Interviewer: The most distinctive feature of this site is one exposed phenylalanine, sitting on a helical surface crowded with acidic residues. The target is the DEK C-terminal domain-containing protein from the spider Trichonephila, and the binder is a nanobody. Here are the two starting chains.

Target: MYKNALKEDLIRVVEDLDGTVESTDTIAKLKTKIEKSSTFESDPDFVKTLIQNCIDERVSRNEREATLEKQKVELA
Starting nanobody: QVQLVESGGGLVQAGGSLRLSCVVSGSISSSYIGGWYRQAPGKQRELVAAITSRGTTFYVDSVKGRFTISKDNAKKTVYLQMNSLKPEDTADYFCNLRPSGYSGDEVWGQGTQVTVSS

How does the nanobody meet that phenylalanine?

Designer: The phenylalanine is the target's F46. The nanobody's I33 (CDR1), L47 (framework), A50 and F58 (both CDR2) all pack against it. Around that greasy centre, polar and charged side chains face the target's acids: T52 and T56 hydrogen-bond to D16, S53 and S100 to D18, while R54 forms salt bridges with E15 and D16, and R98 with D43. Numbering runs sequentially along each chain. Every structure and every change in binding we discuss is computed; none has been measured.

Interviewer: The first trial pairs two swaps, F58P in CDR2 and Y102D in CDR3. What do the old residues do?

Designer: F58 packs on the target's F46, T49, L50 and N53, while Y102 has no steady contact. The pair is predicted to bind better, so both swaps are carried forward. P58 keeps T49, L50 and N53 but gives up F46, and D102 only grazes S38. Elsewhere, the binder's Y37 gains a hydrogen bond to D43 and L47 reaches T49. Proline's compact, rigid ring may suit this spot, but the trial can't separate the two swaps.

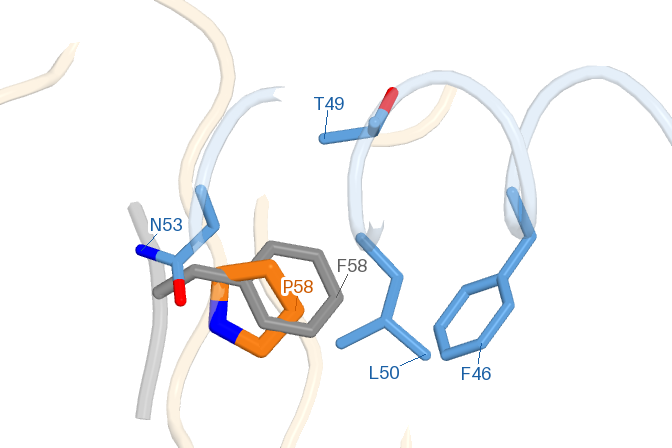
F58P in close-up, with the old side chain in gray, the new one in orange and the target's F46, T49, L50 and N53 in blue. These views use one predicted model apiece and draw its polar contacts as dashes; the text follows the consensus of the predictions, so the two can differ.

Interviewer: Next is Y59R, one position along in CDR2. It puts a positive charge near an acidic surface. What is Y59 touching?

Designer: Very little: it brushes the target's T49. Even so, Y59R is predicted to bind much worse, and the running best keeps its tyrosine. The model finds no dependable placement for the variant, so there are no new contacts to read. The swap does remove an aromatic ring, which may matter more here than the added charge.

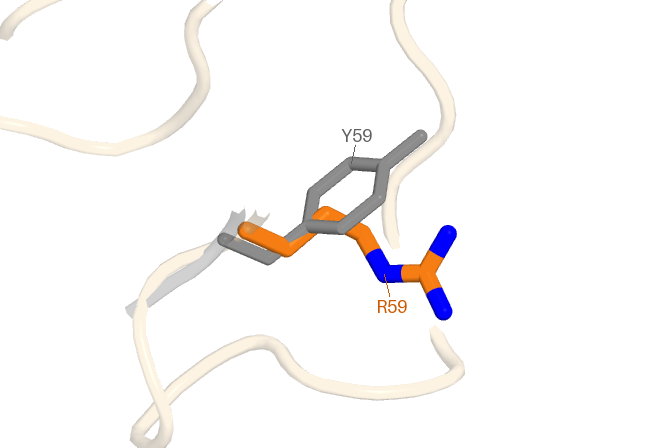
Y59R laid onto the earlier design's pose, with no target residue close enough to be drawn.

Interviewer: Then R54V, also in CDR2. What is at stake?

Designer: R54 packs on the target's E15 and forms salt bridges with E15 and D16. Valine is uncharged and shorter. This trial is predicted to bind much worse, so R54 stays. The variant has no reliable modelled pose, but losing a positive charge that faces two acids is a likely part of the reason.

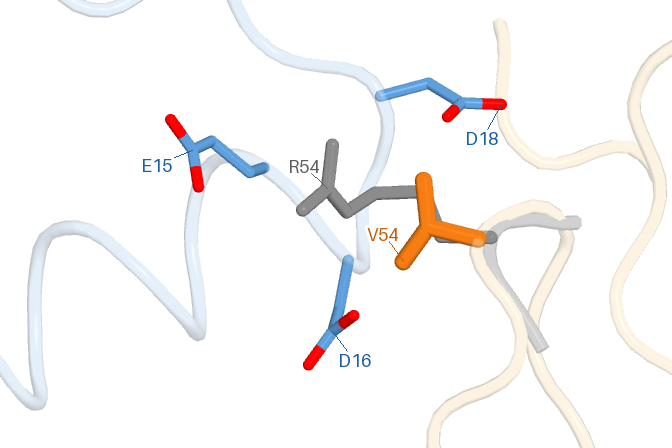
R54V in close-up, with the target's E15, D16 and D18.

Interviewer: Over to CDR3 for P99T. Does P99 hold anything?

Designer: Only loosely; it skims the target's S38 and T39. The swap is nevertheless predicted to bind much worse, and P99 is retained. The model can't place the threonine variant with confidence, and the slight contacts of the old proline don't explain so large a drop.

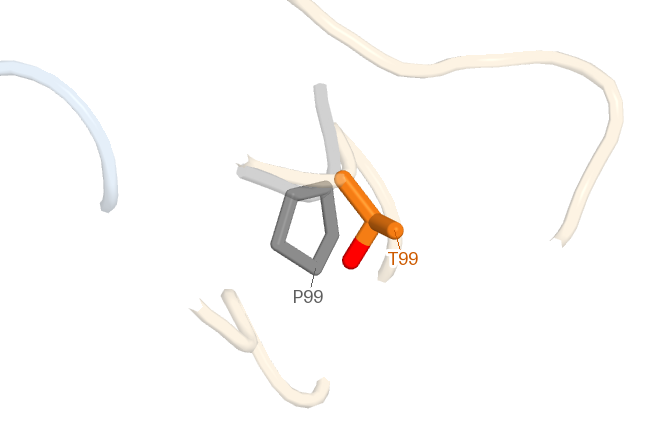
P99T laid onto the earlier design's pose, with no target residue close enough to be drawn.

Interviewer: T56L returns to CDR2, trading a small polar residue for a greasy one. What does T56 contribute?

Designer: It packs on the target's D16 and hydrogen-bonds to it. With leucine, the design is predicted to bind much worse, so the running best doesn't change. Again no trustworthy pose emerges. Leucine's side chain can't form a hydrogen bond, so the loss of that link to D16 probably hurts.

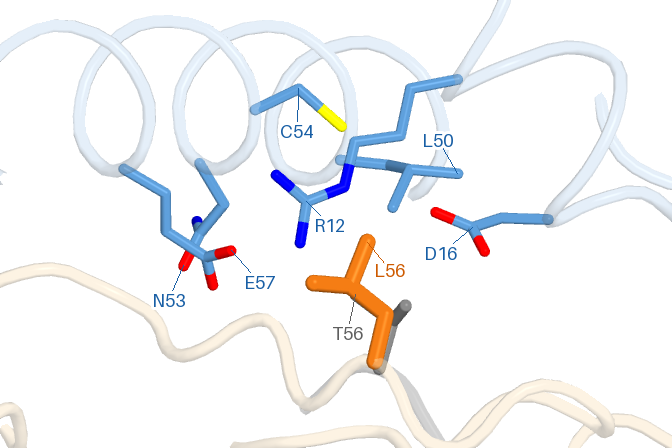
T56L in close-up, with the target's R12, D16, L50, N53, C54 and E57.

Interviewer: Now R54 again, this time as R54K. The charge stays but the side chain changes. Its old partners are still E15 and D16?

Designer: Yes, through the same packing and salt bridges. R54K is predicted to bind better, and lysine joins the running best. K54 packs on the target's E15 and D16 and forms its salt bridge with D18 instead. Binder residue R98 loses its packing on D43, while D61 no longer sits near D56, a like charge. The likely lesson is that this position needs a positive charge, and lysine's slimmer end group may fit better.

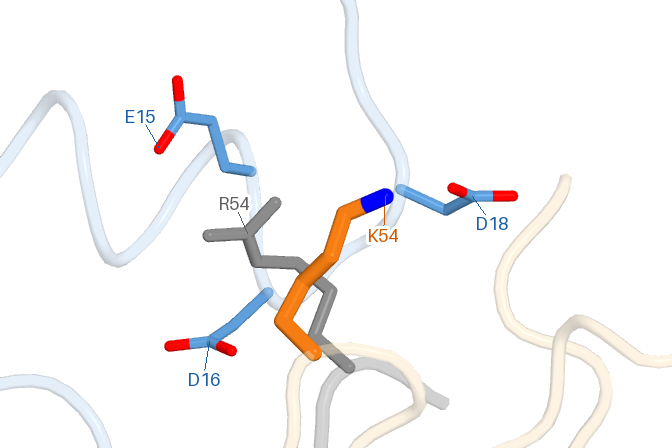
R54K in close-up, with the target's E15, D16 and D18.

Interviewer: S100D comes next, in CDR3. What does the serine do?

Designer: S100 packs on the target's D18 and hydrogen-bonds to it. The aspartate version is predicted to bind worse and is set aside. D100 still packs on D18, but now two negative charges face each other, and K54 loses its salt bridge with D18. Repulsion between like charges is the plain inference.

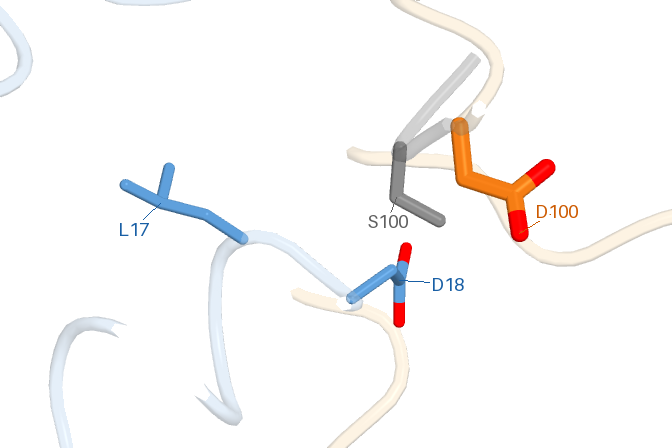
S100D in close-up, with the target's L17 and D18.

Interviewer: A50G strips a methyl group from CDR2, right beside the phenylalanine. What happens to the packing on F46?

Designer: A50 packs on F46, and G50 merely grazes it. Yet the swap is predicted to bind much better, and glycine goes into the running best. Binder residue I33 now also packs on the target's L17, and Y37 packs on D43, though K54 loses its packing on E15. The smaller residue may let its neighbours settle closer, which would outweigh one lost contact.

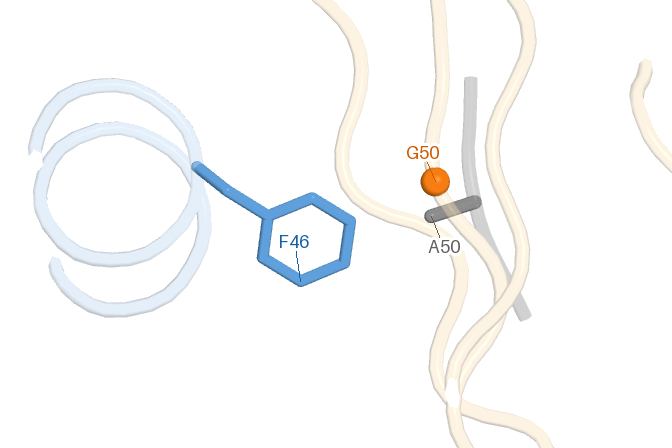
A50G in close-up, with the target's F46.

Interviewer: Then another pair: I51M in CDR2 with E106S in CDR3. Are these important contacts?

Designer: Both are slight. I51 brushes the target's F46, and E106 brushes S42. Together the swaps are predicted to bind worse, so neither is kept. M51 touches F46 as lightly as before, S106 has no steady contact, and K54 regains packing on E15. Those changes don't account for the decline, and the pair alone can't say which swap is responsible.

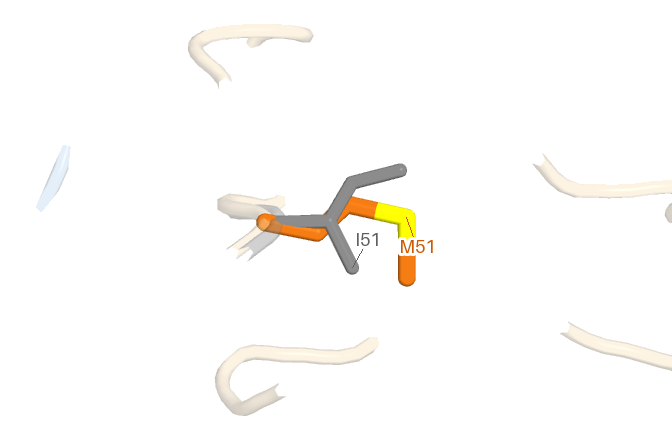
I51M in close-up, with no target residue close enough to be drawn.

Interviewer: E106S is then tried by itself. Does the glutamate's light touch on S42 matter?

Designer: Apparently not. The predicted binding is about the same, and the running best keeps E106. The serine simply loses that faint contact. This suggests the methionine was the burden in the previous pair, at least when combined with E106S.

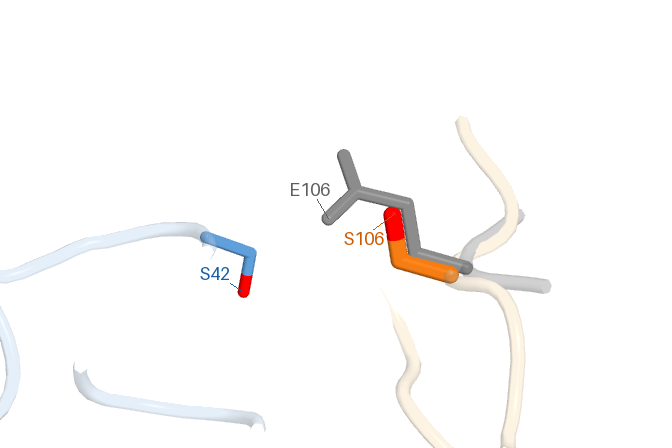
E106S in close-up, with the target's S42.

Interviewer: I33R goes to the heart of the site, in CDR1. What would arginine replace?

Designer: I33 packs on the target's L17, T39 and F46. Arginine there is predicted to bind worse, and isoleucine stays. R33 keeps T39 and F46 and even gains a salt bridge with D43, but it loses L17. A charged side chain is probably a poor substitute for a greasy one between L17 and F46, and the new salt bridge doesn't make up for it.

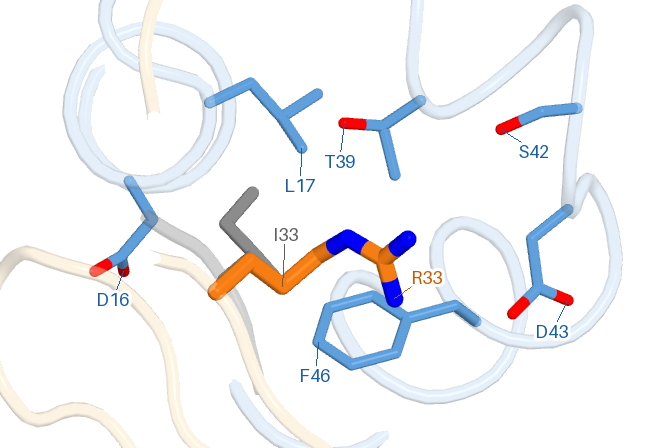
I33R in close-up, with the target's D16, L17, T39, S42, D43 and F46.

Interviewer: Y59N revisits the tyrosine that only skims T49. Is asparagine, smaller and uncharged, any easier to accommodate?

Designer: It's predicted to bind much worse, so Y59 remains. N59 touches the target's T49 and N53 lightly, so its own contacts aren't the problem. The losses lie nearby: binder residue L47 no longer packs on T49, and K64 drops its salt bridge with D56. Like arginine, asparagine lacks an aromatic ring, which may help hold this part of the binder in place.

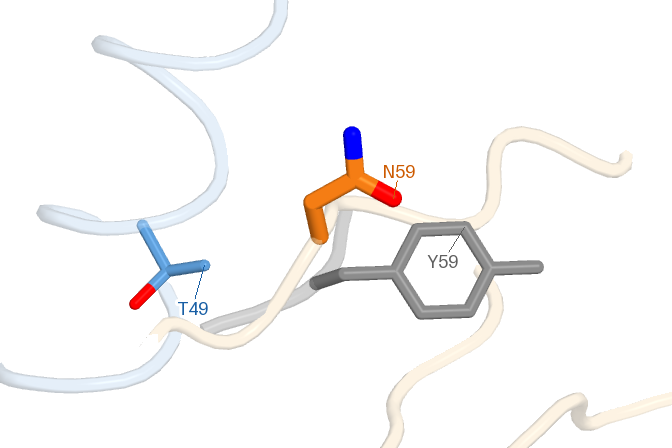
Y59N in close-up, with the target's T49.

Interviewer: The next trial joins I51M with S100G. What do the two old residues offer?

Designer: I51 just touches the target's F46, whereas S100 packs on D18 and hydrogen-bonds to it. The double variant is predicted to bind much worse and isn't adopted. The model gives no settled position for either new residue. Glycine has no side chain to offer D18, which may contribute, but the two effects can't be pulled apart.

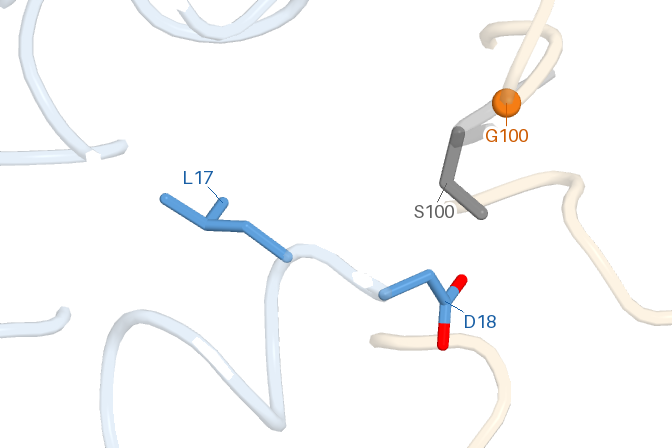
S100G laid onto the earlier design's pose, with the target's L17 and D18.

Interviewer: R98F swaps a charge for an aromatic ring in CDR3. What is R98 doing by now?

Designer: In the running best it packs on the target's T39. Phenylalanine is predicted to bind worse, so R98 stays. F98 actually touches more, packing on T39, S42 and D43. Meanwhile K54 loses its salt bridge with D18, and S100 its hydrogen bond there. Removing a positive charge from an acidic neighbourhood is a likely cost.

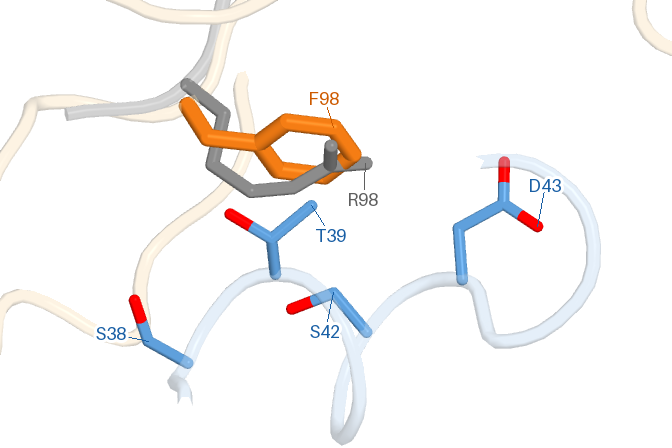
R98F in close-up, with the target's S38, T39, S42 and D43.

Interviewer: I33W keeps the central CDR1 position greasy but makes it far larger. I33 still packs on L17, T39 and F46?

Designer: It does. The tryptophan version is predicted to bind much worse, and the running best is unchanged. W33 packs on all three and adds D16 and D18, with a hydrogen bond to D18. S100, however, loses its own hydrogen bond to D18. More contact isn't better here; the bulky ring may be crowding its neighbours.

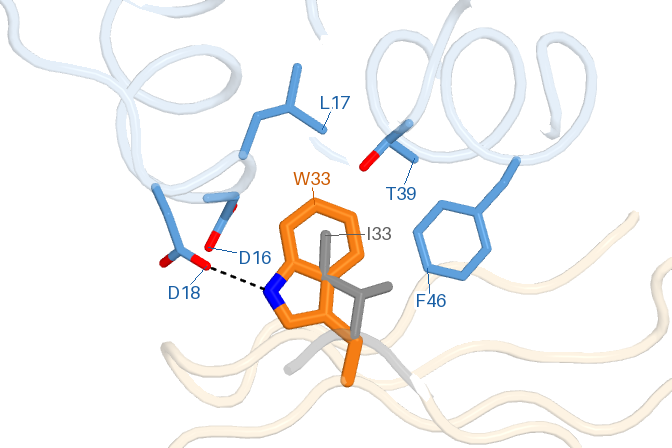
I33W in close-up, with the target's D16, L17, D18, T39 and F46.

Interviewer: S31Y, nearby in CDR1, also adds bulk. What does S31 touch?

Designer: Only the target's D18, and lightly. The swap is predicted to bind much worse, so the serine is kept. Y31 finds no steady contact. Its neighbour Y32 gains a hydrogen bond to D18, but S100 loses one, and I33 comes away from both L17 and F46. The larger side chain probably disturbs the loop that presents I33.

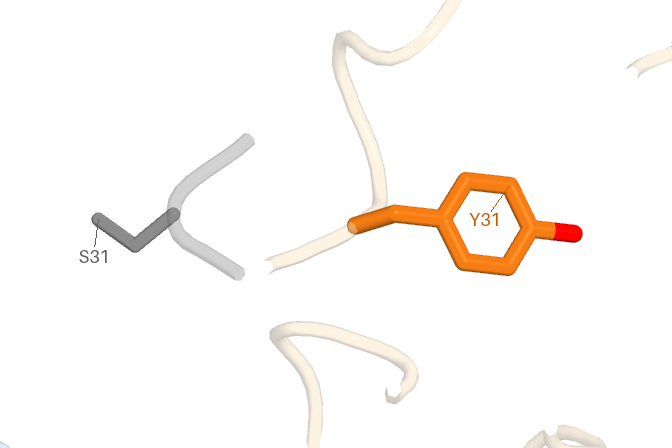
S31Y in close-up, with the old binder laid onto the new pose and no target residue close enough to be drawn.

Interviewer: P58Y puts an aromatic ring back where F58 began. What would it displace?

Designer: P58 now packs on the target's F46, T49, L50 and N53. Tyrosine is predicted to bind much worse, and proline holds its place. There is no dependable pose to examine. Since phenylalanine was modelled in this position at the start, size alone isn't a safe explanation, and the contacts don't supply another.

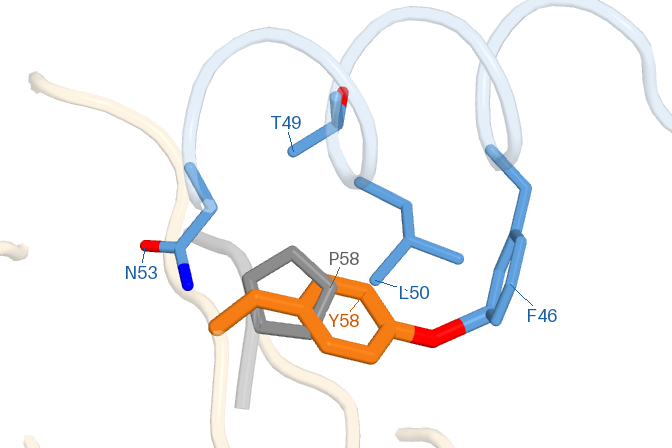
P58Y in close-up, with the target's F46, T49, L50 and N53.

Interviewer: Another double follows: T52N in CDR2 and G101Y in CDR3. What are the old contacts?

Designer: T52 packs on the target's D16 and hydrogen-bonds to it; G101 scarcely meets D18. Together the swaps are predicted to bind much worse, so both are dropped. N52 hydrogen-bonds to D16's backbone instead. Y101 gains a broad set of contacts, packing on L17, D18, G19, K33 and S37. But I33 loses L17, S53 loses its hydrogen bond to D18, and K54 loses its packing on D16. The new contacts may come at the expense of established ones, though neither swap can be blamed separately.

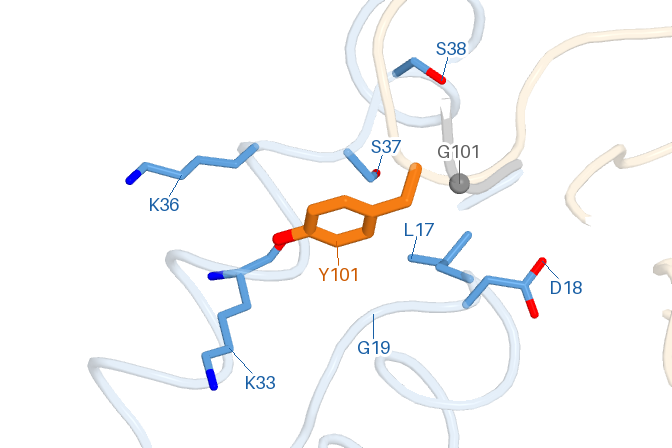
G101Y in close-up, with the target's L17, D18, G19, K33, K36, S37 and S38.

Interviewer: And P58S, a small polar residue in the same CDR2 position. Does it keep the proline's four contacts?

Designer: Only two of them, T49 and N53. It's predicted to bind worse, so P58 stays in the running best. Contact with the target's F46 and L50 disappears, and the binder's T56 also stops packing on L50. Serine is small and polar, so it probably offers too little greasy surface here.

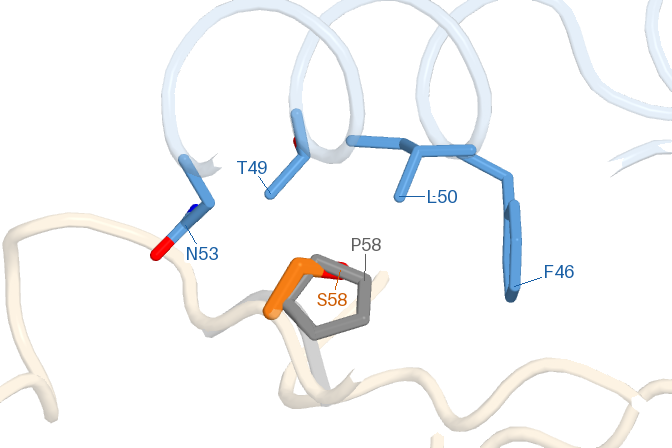
P58S in close-up, with the target's F46, T49, L50 and N53.

Interviewer: That completes the trials. Which design is the overall best?

Designer: The one that took its last accepted swap at A50G. It carries F58P, Y102D, R54K and A50G, and is predicted to bind much better than the starting design. Its modelled interface deserves moderate confidence.

Final nanobody: QVQLVESGGGLVQAGGSLRLSCVVSGSISSSYIGGWYRQAPGKQRELVAGITSKGTTPYVDSVKGRFTISKDNAKKTVYLQMNSLKPEDTADYFCNLRPSGDSGDEVWGQGTQVTVSS

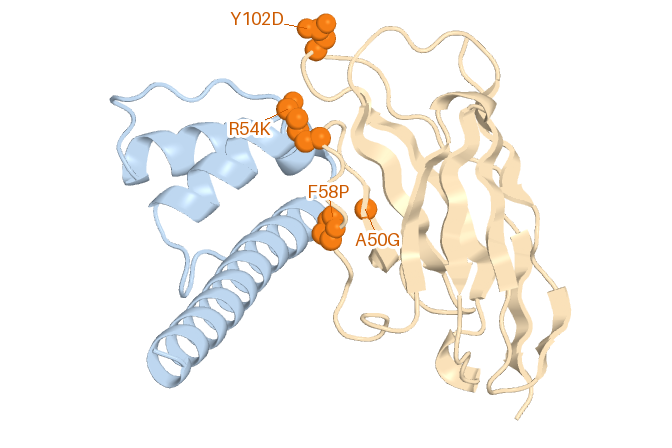
The whole final complex, with the target in pale blue, the binder in pale orange and the side chains that differ from the start as orange spheres.

Interviewer: So what does this target want from a binder?

Designer: The predictions favor a compact greasy centre on F46, surrounded by polar and positively charged side chains for the acids. At position 33, isoleucine fits the pocket around L17, T39 and F46; arginine and tryptophan both do worse. Glycine is favored over alanine at 50. Proline is favored at 58, where serine and tyrosine both lose ground, though its original gain came together with Y102D.

Interviewer: And around the acids?

Designer: Position 54 needs a positive charge, with lysine favored over arginine and valine much worse. R98 is also better left charged than made aromatic. T56 should keep its hydrogen bond to D16. T52 makes a similar one, but it was only tested alongside G101Y, so its importance is less certain. At 100, a small side chain that can hydrogen-bond to D18 is favored: aspartate brings repulsion, and glycine failed only in company with I51M.

Interviewer: What should a designer avoid?

Designer: Negative charge facing D18, bulk at 31 or 33, and the assumption that more contacts mean better predicted binding. Residues that hardly touch the target can matter too: Y59 and P99 look costly to replace, while E106 tolerates serine. I51 is best left alone, though methionine was only tried in pairs.